# A nanobody against tetratricopeptide repeat protein 38

The surface covered by this nanobody was largely helical, with short loops between the helices and a mixture of aromatic, aliphatic and charged side chains. It belonged to tetratricopeptide repeat protein 38 from Clupeocephala, of which the sequence used may represent a single domain.

Target sequence: MIASSFRDCQAWKDEALPLSTSSNEASKLYDAILTQYVKWRNDETLGGIEGCISAIQTADPNFVMGHVISTGLELVATTSSPRLDERLASAVRRTVELASSQDISPREKLHVRAVELFSHGNCWFIFHALC

Starting nanobody: QVQLQESGGGLVQPGGSLRLSCAASGLVSSIPQAGWFRQAPGKEREFVAMIAIGGGITDYADSVKGRFTISRDNGKNTVYLQMDSLKPEDTAVYYCAAQSLVKLLSGRIKLKPSWGQGTQVTVSS

Every structure and every effect came from computation, with nothing measured in a laboratory. Residues were numbered sequentially along each chain, without an antibody numbering scheme. Each candidate was made from the best design so far, called the reference, and compared with it. The first reference was the starting nanobody, which could not be placed reliably on the target.

## The binder's three loops

The first candidate carried I31->V, which shortened a branched side chain in CDR1 by one carbon. No effect on affinity was expected. V31 made no consistent contact with the target, and the replacement was not kept.

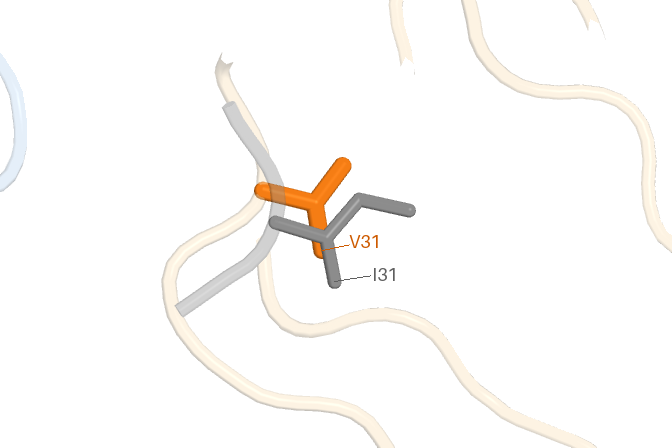
The site of I31->V, with the old side chain in gray and the new one in orange; target residues, blue in other close-ups, were too distant to be drawn. Here and below, any dashes link polar atoms that lie close in one sampled model; some don't hold up in repeat predictions, and the text doesn't count them.

The next candidate combined A98->L and L111->V in CDR3. Here the pair lowered predicted binding. One side chain grew while the other shrank, but neither design had a dependable pose, so contacts could not explain the loss.

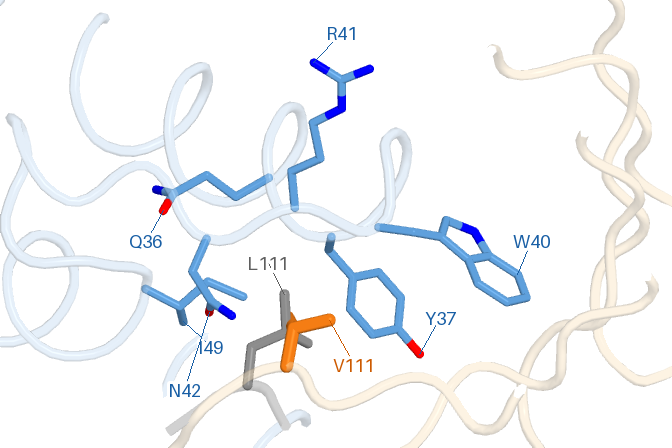
L111->V with target Q36, Y37, W40, R41, N42 and I49.

The P32->V variant, altered in CDR1, looked like neither a better nor a worse binder than the reference in the prediction. Exchanging the rigid proline ring for a small branched side chain left the placement unresolved.

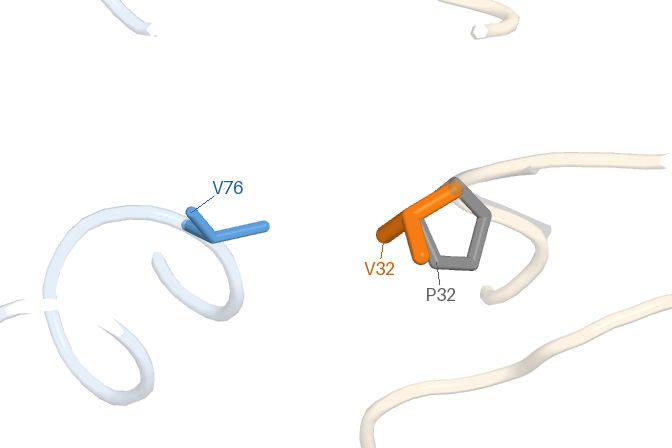
P32->V beside target V76, with the old binder laid onto the new pose.

In CDR2, I53->V had no expected effect on affinity. The position remained hydrophobic and branched, and the nanobody still found no settled place on the target.

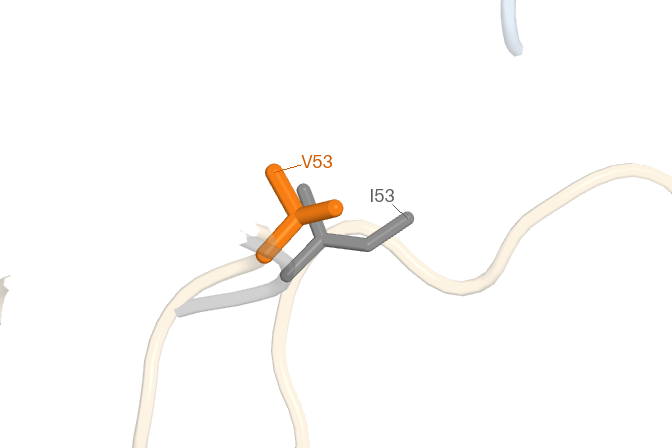
I53->V, with the old binder laid onto the new pose and no target residue near enough to draw.

L111->V was then tried alone, and it lowered predicted binding. This CDR3 replacement was therefore unfavorable even without A98->L. Valine may have been too short to reach a hydrophobic partner, although there was no reliable pose to confirm this.

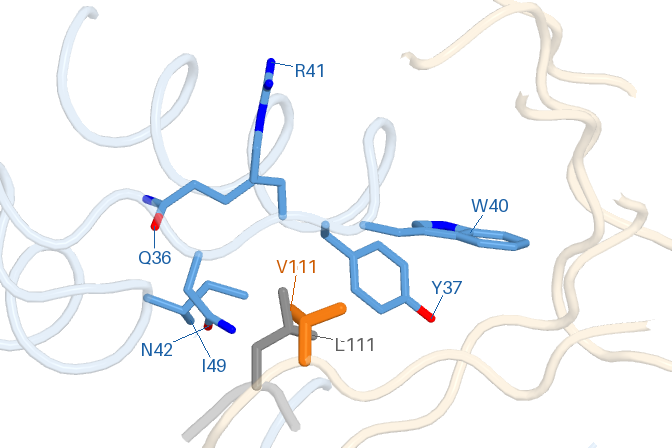
The single replacement L111->V among target Q36, Y37, W40, R41, N42 and I49.

The candidate with R108->E and K110->G in CDR3 was modelled as a worse binder than the reference. It lost two positive charges and acquired a negative charge and a flexible glycine. Either charge or flexibility could have mattered, but the placement remained uncertain and the replacements were not tested separately.

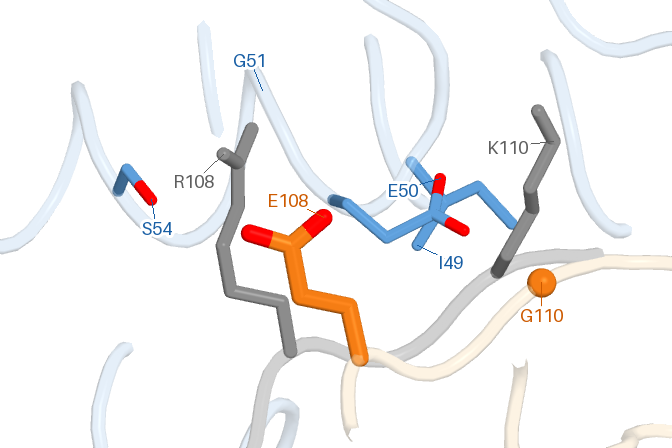
R108->E and K110->G with target I49, E50, G51 and S54.

For I31->V in CDR1 together with L111->R in CDR3, the predicted effect on affinity was detrimental. Since I31->V alone had been neutral, suspicion fell on the arginine, which put a charge where a hydrophobic side chain had been. No trustworthy contacts were available to check that inference.

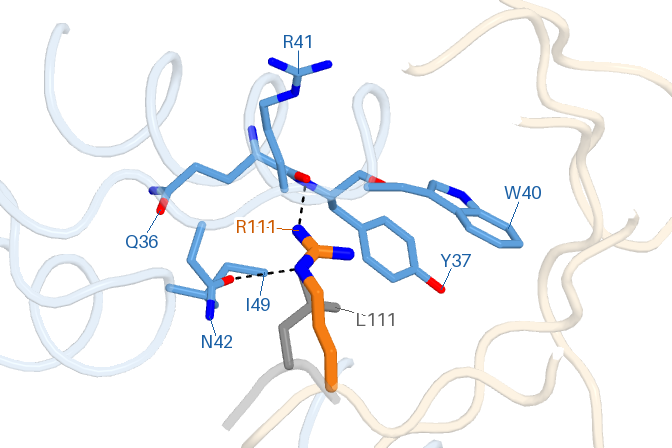
L111->R with target Q36, Y37, W40, R41, N42 and I49.

Another candidate joined I57->V in CDR2 to L111->V. Here the combination reduced computed binding, again without a settled pose. The result matched the behavior of L111->V alone and said little about position 57. The starting nanobody remained the reference.

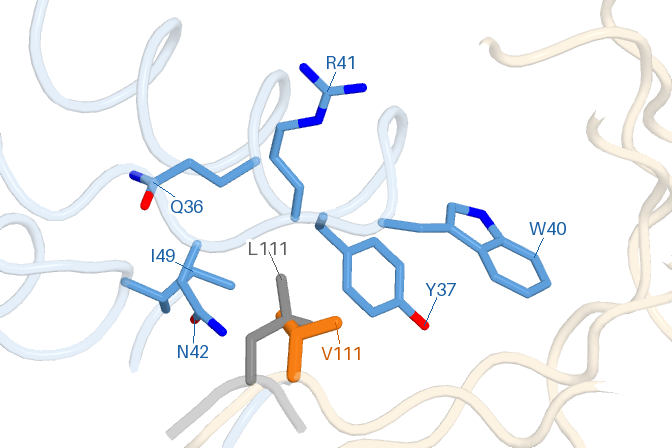
L111->V in this candidate, shown with target Q36, Y37, W40, R41, N42 and I49.

The P32->K variant in CDR1 looked like a better binder than the reference in the prediction. The nanobody now took a defined position, with K32 lying against target V76 and W124. Removing proline was unlikely to be the whole reason, because valine here had made no difference. More plausibly, the long hydrocarbon stem of lysine reached a hydrophobic surface while its charged tip could remain in water. This candidate became the reference.

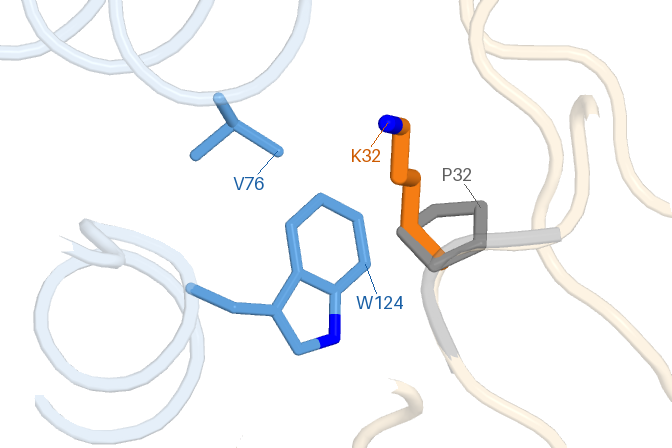
P32->K with target V76 and W124, the old binder laid onto the new pose.

## The target loop around W40

A34->V in CDR1 was combined with P113->F in CDR3. The predicted effect on affinity was strongly beneficial. Binder residue 34 only grazed target W40, both before and after. Binder P113 had rested against W40, whereas F113 spread across target W40, R41, N42 and I49. Elsewhere, binder Q99 gained packing against target Y37.

A broad aromatic ring is well suited to a surface formed by tryptophan, isoleucine and the stems of polar side chains. The contacts thus pointed toward F113, though its contribution was not isolated from that of V34. Both were carried into the new reference.

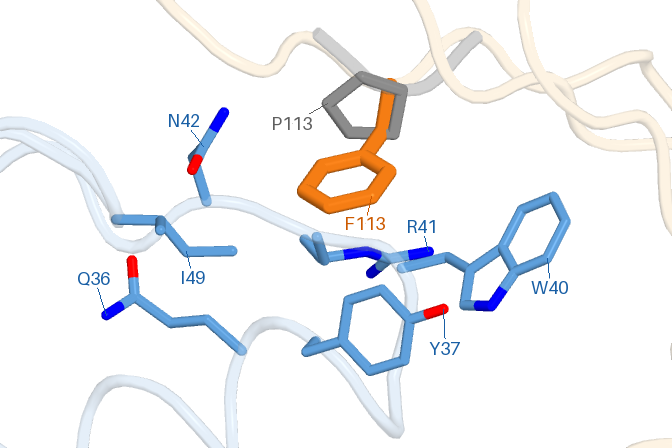
P113->F with target Q36, Y37, W40, R41, N42 and I49.

The next candidate carried D59->E in CDR2 and A97->L in CDR3. Here the replacements lowered predicted binding. Binder D59 had brushed target H128, but E59 held no steady contact, and L97 packed against target W40 as alanine already had.

The surrounding contacts shifted. Binder K32 and Q99 gained hydrogen bonds to the backbone of target V76 and Y37, respectively, binder I57 met target H128, and binder R45 no longer lay near the like charge of target R41. Against these gains, binder F113 lost target I49, and binder W115 lost its hydrogen bond to the W40 backbone. The larger leucine may have disturbed a close fit around W40, although E59 could have shared responsibility. Neither replacement was kept.

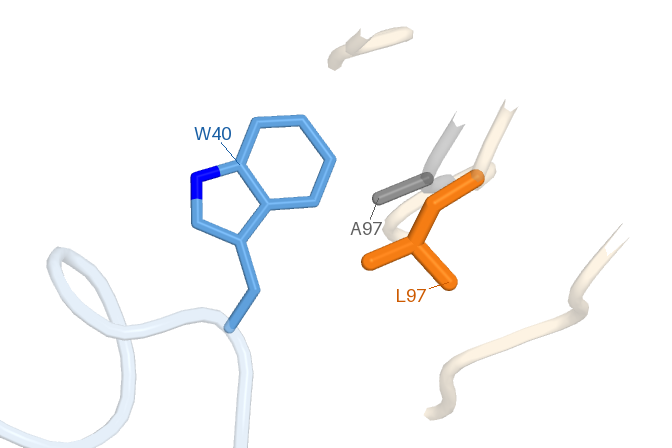
A97->L beside target W40.

## The target surface near E50 and W124

The variant combining A52->M in CDR2 with K110->R and L111->I in CDR3 was modelled as a better binder than the reference. Binder M52 lay against target W124, as alanine had. Binder K110 had made only glancing contact with target E50, whereas R110 packed against target N42 and E50 and formed salt bridges with target E44 and E50. Binder I111 preserved the backbone hydrogen bond to target N42 and the packing against I49, and also reached target L73.

Nearby, binder L104 settled against target E50 and binder R108 gained a hydrogen bond to target S54, while binder M50 loosened its contact with target W40. The broad guanidinium group of arginine plausibly suited a pair of acidic partners. Isoleucine retained the size and hydrophobicity of leucine, a combination that neither valine nor arginine had offered at position 111. The gain could not be assigned to any one replacement, and all three entered the reference.

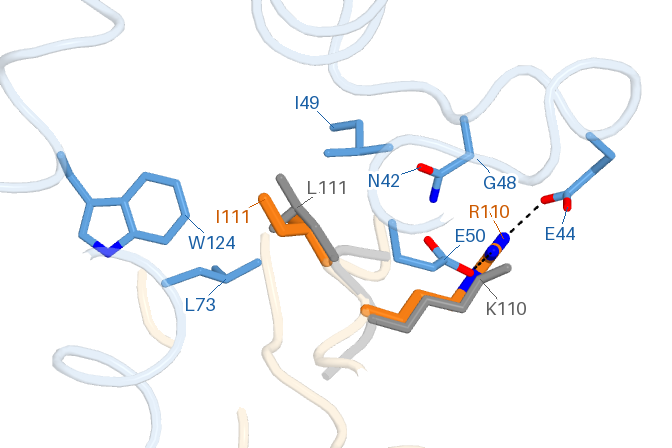
L111->I and K110->R with target N42, E44, G48, I49, E50, L73 and W124.

For R108->K in CDR3, no effect on affinity was expected. Lysine maintained the hydrogen bond to target S54 and added packing against target E50. Either long, positively charged donor apparently served at this position, and the reference kept R108.

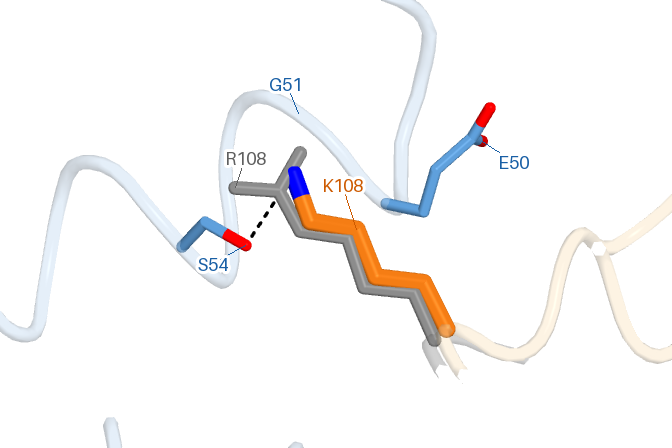
R108->K with target E50, G51 and S54.

## Target Y37, W40 and their surroundings

Q99->L, R110->E and F113->D were introduced together in CDR3. Here the replacements lowered predicted binding sharply, and the nanobody could no longer be placed with confidence. In the reference, Q99 had lain against target Y37 and W40, R110 had bridged target E44 and E50, and F113 had covered the target's W40 loop and I49.

Glutamate at 110 would be expected to repel the former acidic partners, and aspartate at 113 would put a small charged group in place of an aromatic face. Leucine at 99 removed a polar amide. Their separate contributions were unknown, and the candidate was set aside.

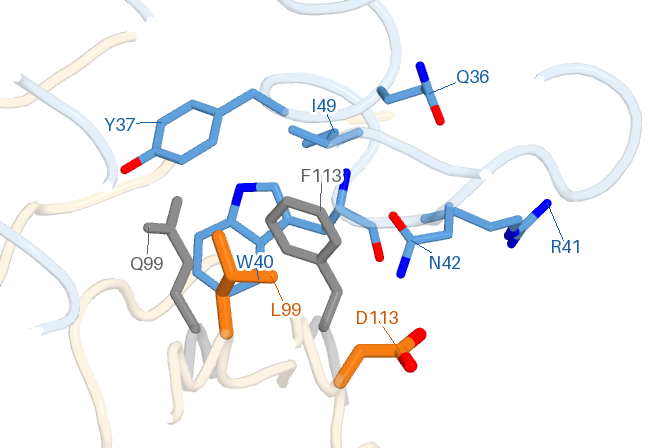
F113->D and Q99->L with target Q36, Y37, W40, R41, N42 and I49.

The variant with G35->L in CDR1 and M50->N in CDR2 looked like a worse binder than the reference in the prediction. Both original residues had only skimmed target W40. Binder L35 now packed against it, while binder N50 lightly touched target H128. Target Y37 gained a hydrogen bond from binder Q99 and packing from binder F113, but lost its hydrogen bond with binder Q33.

Binder W115 also lost its hydrogen bond to the target W40 backbone, as it had in the candidate containing A97->L. The recurrence suggested that added bulk at these positions displaced existing contacts, although neither leucine was tested alone. The reference was unchanged.

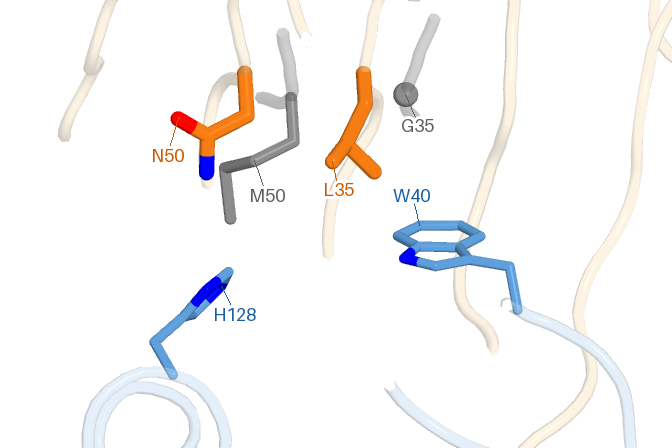
M50->N and G35->L with target W40 and H128.

## The interface as a whole

The best design carried P32->K, A34->V, A52->M, K110->R, L111->I and P113->F. It was predicted to be a far better binder than the starting nanobody, and its interface was modelled with confidence.

Final sequence: QVQLQESGGGLVQPGGSLRLSCAASGLVSSIKQVGWFRQAPGKEREFVAMIMIGGGITDYADSVKGRFTISRDNGKNTVYLQMDSLKPEDTAVYYCAAQSLVKLLSGRIRIKFSWGQGTQVTVSS

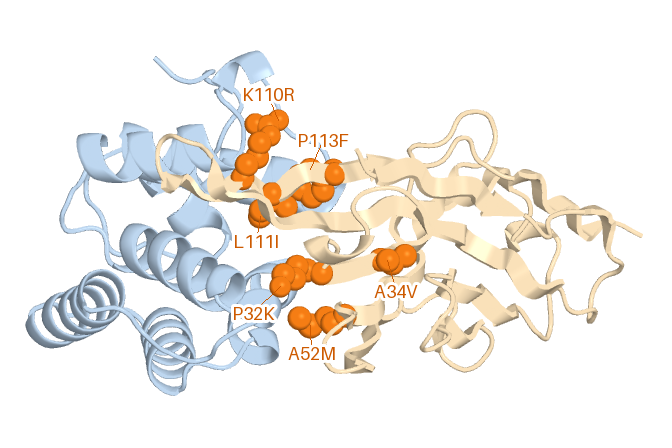
The whole final complex, with the target in pale blue, the binder in pale orange and the side chains that differ from the start as orange spheres.

The predictions favored a binder that enclosed target W40, using F37 and W115 from the framework and A97, Q99 and an aromatic F113 from CDR3. Hydrogen bonds accompanied this packing, from binder W115 to the W40 backbone and from binder Q33 to target Y37. Along CDR3, they favored arginine at 110 facing target E44 and E50, arginine or lysine at 108 near target S54, and a leucine-sized hydrophobic side chain at 111 against target I49 and L73.

Binder L101 and I109 covered the target helix from L73 to A77, while binder M52 and I57 met target W124 and F125. At binder position 32, lysine was preferred to proline or valine, although it was not among the main contacts of the final complex.

The predictions disfavored valine at binder position 111, and probably arginine as well. On the less certain evidence of combined replacements, they also argued against acidic side chains at 108, 110 and 113, and against extra bulk at 35 or 97 beside target W40.